Substitutions in a minibinder designed against a Cyclobacteriaceae ECF-type sigma factor

The target is an RNA polymerase ECF-type sigma factor from Cyclobacteriaceae.

Target sequence: MKTDTDSHLLFKIKKGDSKAFDSLFYKYWDPLFSAAFTRLKSQDLAKDVVQDVFIDLWKRKESLEIKRSLEVYLFTAVKYGVFKALDSSREYEELQERQRVDTFSSDSILELDELYSIIESKLDLLPISSAEIFRMYKYKGLTAVEIAGLKGMAPQSVHNSIQKTLNFLRSELKEYSPLIIFAILNIKA

Starting binder sequence: MSELFEKFKRLSLKSSKAAEEFLLENFDEMKEYYRKYGDKDRDLTDQFEQIERFYNEFKRRRQ

Structure prediction before any mutation:
């Protein structure tokens, strides 16, 4: 049911199977909407973000490489979409009006879904426990104390694992924009 | 006040030029917030240390 079912659906979707796409859509719509709504506090904005994630998945299905978990990919894409929606609705106009900034060159902005995929590939180089702890902290928003309780570890050991993983990621991603890497590693769900 | 840190992070994903200008304009307020709350917040300390390095680099390039 878990990854094997999602992997099967994705395989069919890559072949253009719209029924498999519908199945994936209905499986993930409610959880993804809830995640978006938690931050956006707007049904219309949350709906738009989740719809855009699925539209992008369908458009890019042939070139999309999801090596690990489709679930993680979808929630990461929603997190990115939420972040863009918050920026567009509140602060983008303010900066343009005041400063006359050439604000968003596509050449200077890394595609975030691609960068999140690279981050996941780097996490896969770590021990399974380290990667799990980091995902709990970063994507699920759990505190070191909560993770420690769930994993049967001391809280300081969880903190040390997270810091070691952050340092590893900063080193592995040093060739990318320092501002973008700073933002991605320090923004939580 | 913590909104300044979140706004800087969001701008850093959208435009390096906008993020640089925002940081140069707001660094003193961000530093004051860090002075008040940083000792008890390890995440804020780690973030501010990185932000301060960005600020110093941006200032140097404009001289």
């Amino acid at each position: 049911m878990k990854t094997d079912t999602d992997s099967h659906l994705l395989f069919k979707i890559k072949k253009g199977d719209s029924k498999a796409f519908d199945s994936l859509f209905y499986k993930y719509w409610d959880p993804l909407f809830s995640a978006a709504f938690t931050r956006l506090k707007s049904q219309d904005l949350a709906k738009d973000v989740v719809q855009d994630v699925f539209i992008d998945l369908w458009k890019r299905k042939e070139s999309l490489e999801i090596k690990r978990s489709l679930e993680v990919y979808l929630f990461t894409a929603v997190k990115y979409g939420v972040f863009k929606a918050l920026d567009s609705s509140r602060e983008y106009e303010e900066l343009q009006e005041r400063q006359r900034v050439d604000t968003f060159s596509s050449d200077s902005i890394l595609e975030l879904d691609e960068l999140y995929s690279i981050i996941e590939s780097k996490l896969d180089l770590l021990p399974i426990s380290s990667a799990e702890i980091f995902r709990m902290y970063k994507y699920k928003g759990l505190t070191a104390v909560e993770i420690a309780g769930l994993k049967g570890m001391a809280p300081q050991s969880v903190h040390n694992s997270i810091q070691k993983t952050l340092n590893f990621l900063r080193s592995e991603l040093k060739e990318y924009s320092p501002l973008i890497i700073f933002a991605i590693l320090n923004i939580k769900a | 006040m913590s909104e300044l840190f979140e706004k800087f992070k969001r701008l850093s994903l959208k435009s390096s030029k906008a993020a640089e200008e925002f940081l140069l304009e707001n660094f003193d307020e961000m530093k004051e917030y860090y002075r008040k709350y940083g000792d008890k917040d390890r995440d804020l300390t780690d973030q501010f240390e990185q932000i301060e390095r960005f600020y110093n680099e941006f200032k140097r390039r404009r001289q």

All structures and binding outcomes here are computed predictions, with no affinity measurements behind them.

The first mutant has aspartate in place of Phe54, which lies in the binder's third helix against target Pro178, Leu179 and Phe182 (residues numbered above 63 are always the target's). With this swap, the complex is predicted to form far less readily. The mutant cannot be reliably placed on the target, probably because a small charged group is ill suited to a nonpolar patch. The starting design remains the parent sequence.

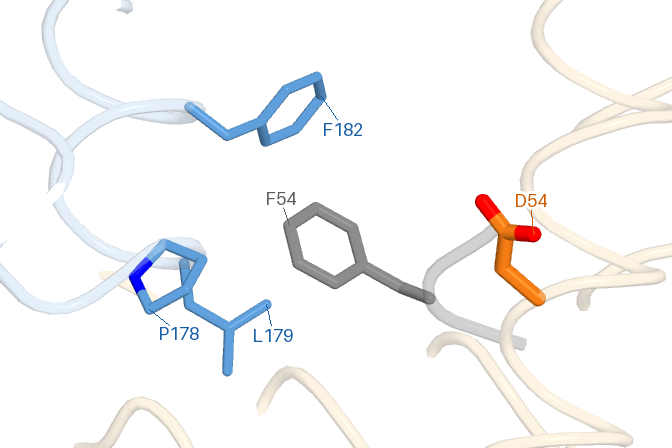
Aspartate in place of Phe54, overlaid on the earlier pose by target Pro178, Leu179 and Phe182, with the old side chain gray, the new one orange and target residues blue. In every panel, a dashed line is a polar contact in that particular model; the text goes by what most predictions agree on, which may be fewer bonds.

The next mutant has glutamate in place of Lys9, methionine in place of Lys14 and serine in place of Phe58. Lys9, in the first helix, lies along target Phe182, Ala183, Asn186 and Ile187 and hydrogen-bonds to the Asn186 backbone; Lys14 pairs with Asp87 and touches Phe104; Phe58 meets Leu179. Modelled with the target, this variant is seemingly a weaker binder. Its pose is uncertain, and the swaps cannot be judged separately.

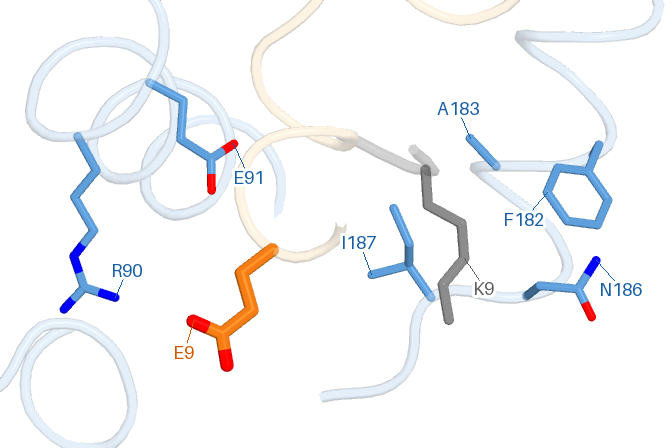
Glutamate in place of Lys9, overlaid on the earlier pose by target Phe182, Ala183, Asn186 and Ile187.

Another mutant takes asparagine in place of Lys7, which touches target Glu91, isoleucine in place of Lys9, and histidine in place of the noncontacting Glu21. Carrying these swaps, the binder is predicted to bind much like the parent sequence, which is retained. Asn7 and His21 make no lasting contact, while Ile9 keeps the lysine's neighbors without its hydrogen bond. Position 9 may therefore contribute mainly through hydrocarbon contact.

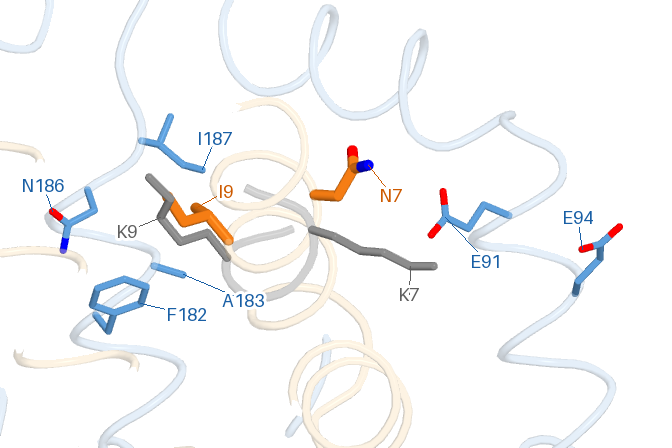
Isoleucine in place of Lys9 and asparagine in place of Lys7, with target Glu91, Phe182 and Asn186.

Methionine in place of Lys9 alone again alters the side chain lying along target Phe182 to Ile187. The modelled interface becomes neither stronger nor weaker, and the parent sequence stays. Met9 keeps the same neighbors, although the pose shifts and the hydrogen bonds from position 9 to Asn186 and from Arg42 to His159 disappear. The lysine's charge seems dispensable.

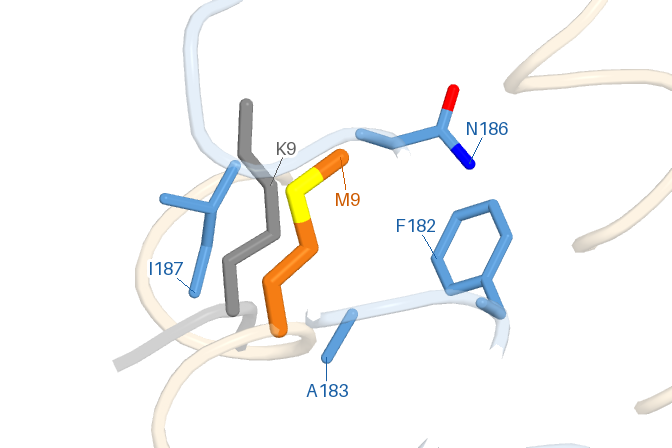
Methionine in place of Lys9, with target Phe182, Ala183, Asn186 and Ile187.

The next mutant combines isoleucine in place of Leu11, valine in place of Ser12 and glycine in place of Gln47. Leu11 has no stable partner, Ser12 touches target Leu179, and Gln47, in the third helix, rests on Phe182 and Asn186. Following these swaps, the complex shows severely impaired predicted binding, with no dependable pose. Glycine and beta-branched residues both tend to destabilize helices, and valine may also crowd Leu179.

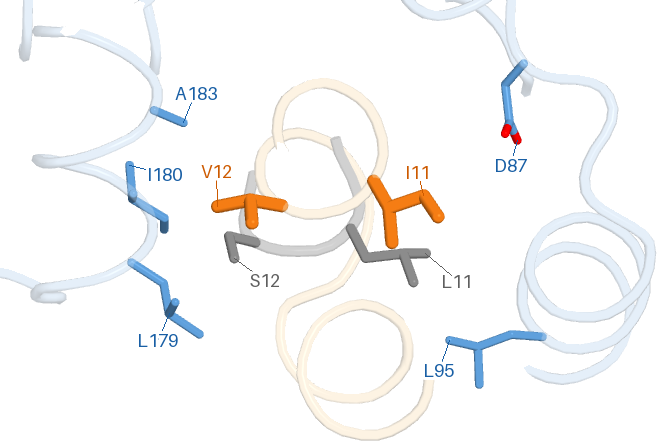
Valine in place of Ser12 and isoleucine in place of Leu11, with target Leu179, Ile180 and Ala183.

Isoleucine in place of both Phe8 and Leu13 comes with leucine in place of the noncontacting Ala18. Phe8 covers target Leu179 and Phe182, and Leu13 sits among Phe83, Leu112, Ile180 and Ala183. If the binder undergoes these swaps, the complex is expected to form far less readily. No convincing arrangement emerges. All three new residues are nonpolar, so shape probably matters as well as hydrophobicity.

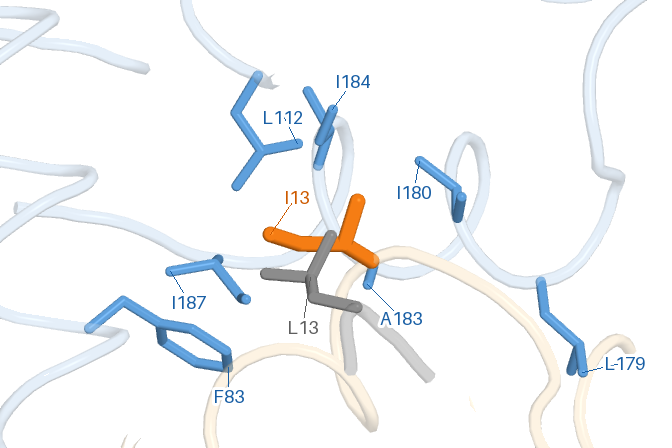
Isoleucine in place of Leu13, overlaid on the earlier pose by target Phe83, Leu112, Ile180 and Ala183.

Another mutant has alanine in place of Ser12, glycine in place of Arg42 and leucine in place of Asp43. Ser12 touches target Leu179, the loop residue Arg42 hydrogen-bonds to His159, and Asp43, in the third helix, makes polar links to Tyr137 and Lys188. The modelled variant is seemingly a stronger binder and becomes the parent sequence. Ala12 stays against Leu179, Gly42 only grazes His159, and Leu43 settles against Tyr137, Ile162 and Gln163. The pose shifts, bringing Asp46 to Gln163 and Gln50 to Arg170, while Lys14 and Phe58 lose contacts. Nonpolar burial at position 43 may help, although this mutant does not isolate it.

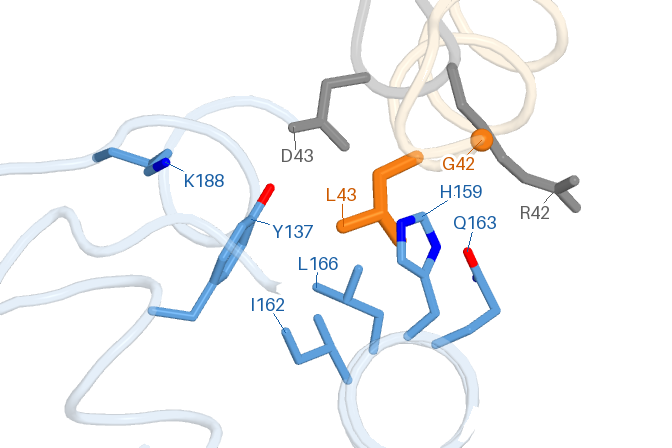
Leucine in place of Asp43 and glycine in place of Arg42, with target Tyr137, His159, Ile162 and Gln163.

The next mutant has alanine in place of both Glu3 and Leu13, and leucine in place of Ile51. Glu3 is free of the target, Leu13 now meets Leu112, Ala183, Ile184 and Ile187, and Ile51 touches Phe182. Carrying these swaps, the binder is predicted to bind far worse than the parent sequence. Leu51 still reaches Phe182, but Ala13 retains only Leu112, and in the shifted pose Lys9 leaves Phe182 and Asn186. An underfilled hydrophobic site at position 13 is a plausible cause.

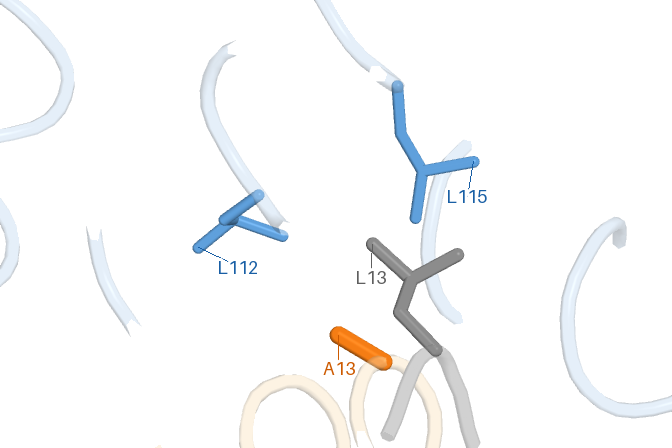
Alanine in place of Leu13, with the old binder overlaid on the new pose by target Leu112 and Leu115.

Serine in place of Ala19 is combined with asparagine in place of Gln47 and tyrosine in place of Phe54. Ala19 skims target Leu179, while Gln47 and Phe54 both contact Phe182. Under these conservative swaps, the predicted interface becomes much weaker. The binder's placement is unresolved; a shorter reach at position 47 or a buried hydroxyl at 54 could contribute.

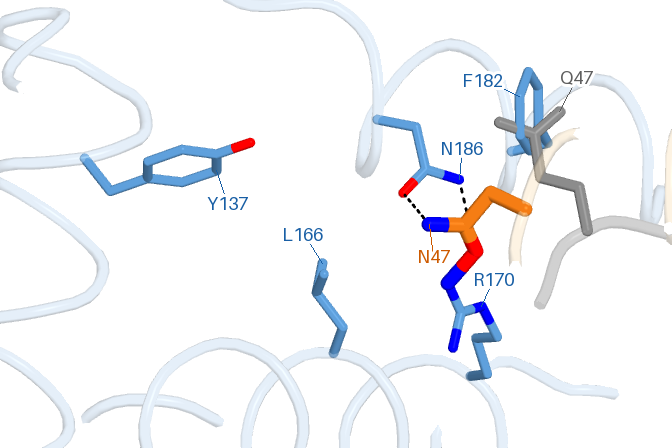
Asparagine in place of Gln47, with target Arg170, Phe182 and Asn186.

Another mutant has tyrosine in place of Phe8, arginine in place of Leu13 and isoleucine in place of Leu43. These positions face target Leu179 and Phe182, the patch around Ala183, and the patch around Ile162, respectively. The complex shows greatly impaired predicted binding and has no reliable geometry. A charge in the nonpolar site of Leu13 is a likely, though unproven, culprit.

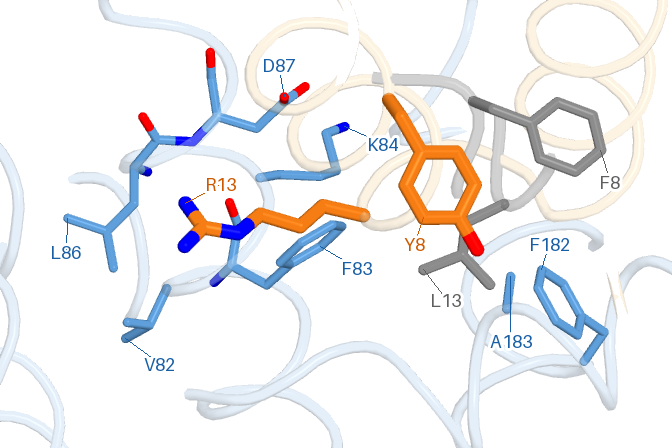
Arginine in place of Leu13 and tyrosine in place of Phe8, overlaid on the earlier pose by target Phe83, Phe182 and Ala183.

Isoleucine in place of Lys14 changes a first-helix residue that now has no lasting target contact. With this swap, the complex is predicted to form more readily, and the mutant becomes the parent sequence. Ile14 lies against target Phe83 and Lys84, and Asp46 gains a hydrogen bond to Gln163 as the Asp41 backbone loses one to His159. The gain probably comes from turning an idle side chain into a hydrophobic contact.

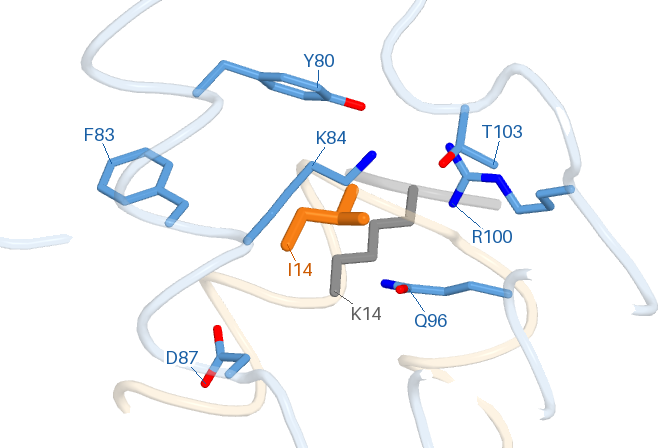
Isoleucine in place of Lys14, with target Tyr80, Phe83 and Lys84.

The next mutant has methionine in place of each of Lys9, Ile51 and Phe54, all of which touch target Phe182. Modelled in the complex, it is seemingly a weaker binder. Met9 keeps its neighbors, but Met51 scarcely reaches Phe182 and Met54 loses Pro178. Since Met9 was neutral earlier, the looser third-helix fit is the likelier cause.

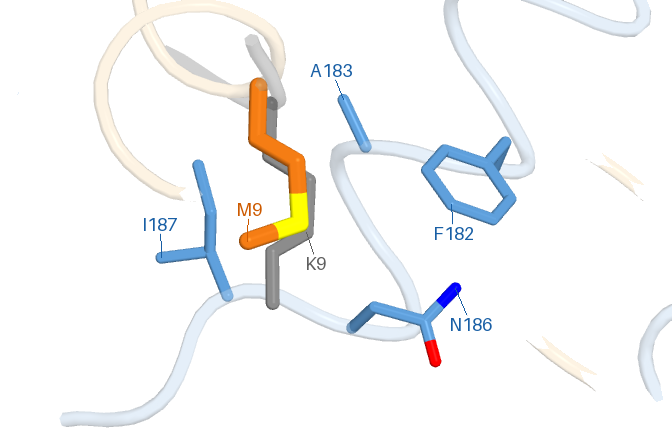
Methionine in place of Lys9, with target Phe182, Ala183, Asn186 and Ile187.

Glutamine in place of Glu21 comes with glutamate in place of Asp46 and valine in place of Gln47. Glu21 now touches target Leu95, Asp46 engages Gln163 and Arg170, and Gln47 rests on Phe182 and Asn186. Carrying these swaps, the binder is expected to bind worse than the parent sequence. Gln21 leaves Leu95, Glu46 keeps the Arg170 salt bridge but loses Gln163, and Val47 loses Asn186. Gains elsewhere, including a salt bridge from Lys7 to Glu91, apparently do not compensate.

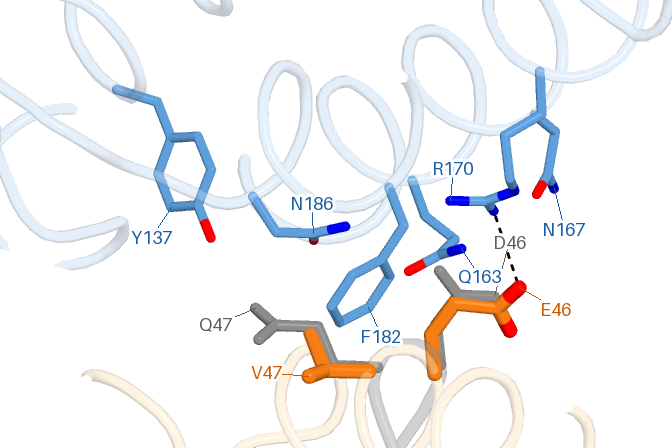
Glutamate in place of Asp46 and valine in place of Gln47, with target Gln163, Arg170, Phe182 and Asn186.

Another mutant has tyrosine in place of the noncontacting Phe5, methionine in place of Lys9, beside target Phe182, and glutamate in place of Ser16, a second-helix residue that just brushes Leu179. The predicted interface becomes stronger, and all three swaps enter the parent sequence. Tyr5 stays clear of the target and Met9 keeps the lysine's neighbors. Glu16 hydrogen-bonds to Ser177 and lies against Leu179 and Ile180, while Gln47 gains a hydrogen bond to Asn186. Glu16 is the likeliest contributor, perhaps because an acid suits the start of the target helix there, but it is not tested alone.

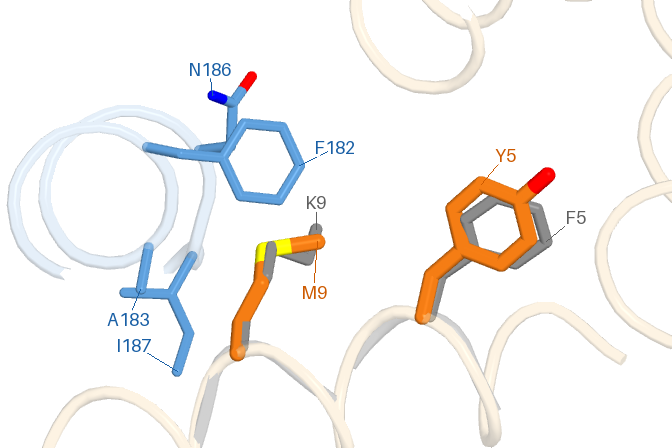
Methionine in place of Lys9 and tyrosine in place of Phe5, with target Phe182, Ala183, Asn186 and Ile187.

Tryptophan in place of both Phe8 and Lys17 accompanies lysine in place of Leu43. Phe8 covers target Leu179 and Phe182, Lys17 touches Leu95, and Leu43 meets Tyr137, His159, Ile162 and Gln163. Following these swaps, the complex shows sharply impaired predicted binding. Trp8 keeps both partners, but Trp17 merely grazes Gln99 and Lys43 disengages. The pose shifts, separating Asp46 and Gln50 from Arg170, so a weakened third-helix hold may explain much of the loss.

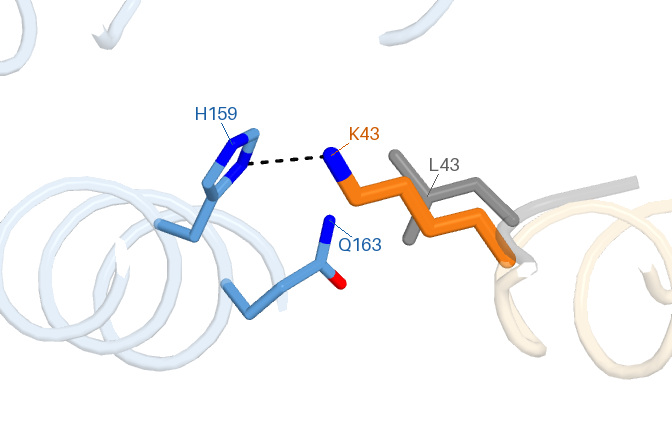
Lysine in place of Leu43, with the old binder overlaid on the new pose by target His159 and Gln163.

The next mutant has aspartate in place of the noncontacting Glu6, tyrosine in place of Phe8, on target Leu179 and Phe182, and arginine in place of Glu16, the partner of Ser177. With these swaps, the complex is expected to form less readily. Asp6 remains free and Tyr8 keeps its contacts, whereas Arg16 loses Ser177 and Ile180 and hardly reaches Leu179. This fits a useful role for Glu16, although the Tyr8 hydroxyl could also carry a cost.

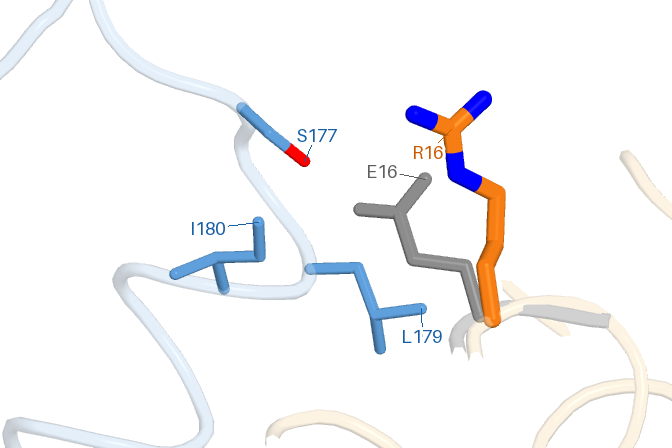
Arginine in place of Glu16, with target Ser177, Leu179 and Ile180.

Glutamate in place of Leu43 alone puts an acid beside target Tyr137, His159, Ile162 and Gln163. The modelled variant is seemingly a weaker binder. Glu43 bonds to Tyr137 and Lys188, as the original aspartate did, but gives up the other three neighbors. These polar links appear to be worth less than the leucine's burial.

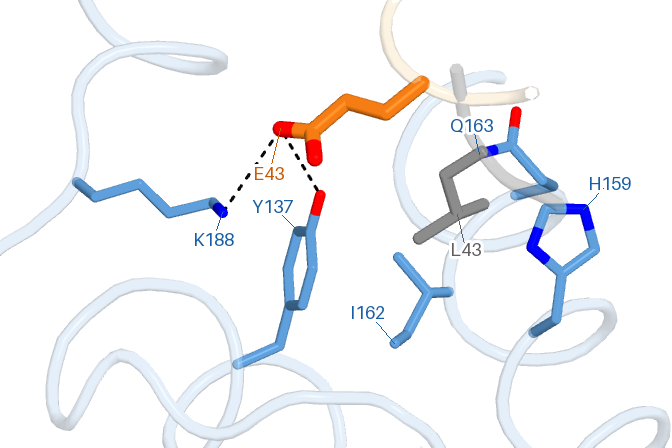
Glutamate in place of Leu43, with target Tyr137, His159, Ile162, Gln163 and Lys188.

Glycine in place of Leu43 removes the side chain from that same patch. Carrying this swap, the binder is predicted to bind worse than the parent sequence. Gly43 makes no lasting contact, which suggests that the leucine contributes directly, beyond simply avoiding a charge.

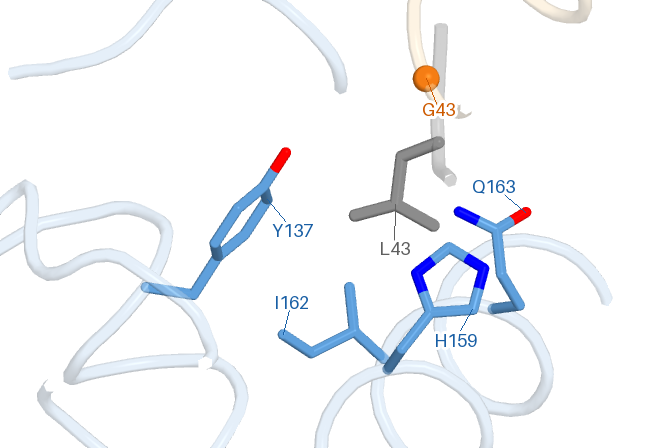
Glycine in place of Leu43, with target Tyr137, His159, Ile162 and Gln163.

The best design overall carries Tyr5, Met9, Ala12, Ile14, Glu16, Gly42 and Leu43, and is predicted to bind far better than the starting binder, with a confidently modelled interface.

Final binder sequence: MSELYEKFMRLALISEKAAEEFLLENFDEMKEYYRKYGDKDGLLTDQFEQIERFYNEFKRRRQ

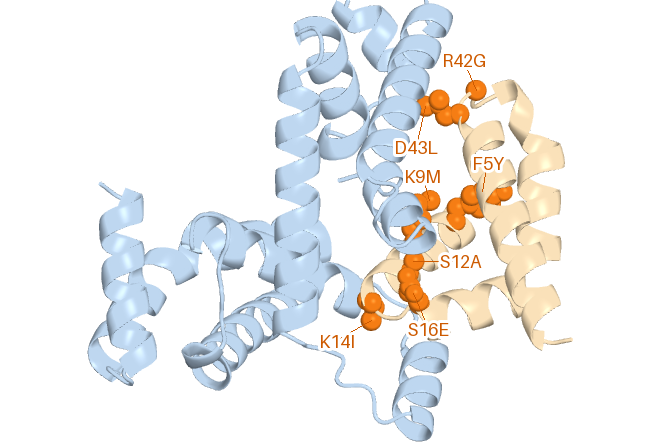
The whole final complex, with the target pale blue, the binder pale orange and side chains that differ from the start as orange spheres.

The predictions favor close nonpolar coverage of the target helix from Pro178 to Ile187, supplied by binder Phe8, a small Ala12, Leu13, Ile51 and Phe54. Position 9 accepts lysine, methionine or isoleucine. On the flanks, they favor isoleucine at 14 against target Phe83 and leucine at 43 against Tyr137 and Ile162, both supported by single swaps. The preferred polar contacts, inferred from combined swaps, are binder Glu16 with target Ser177, Asp46 with Gln163 and Arg170, and Gln47 with Asn186. The predictions argue against an acid at 54, a charge or glycine at 43, and, less certainly, arginine at 16 or any change to Phe8, Leu13 or Gln47.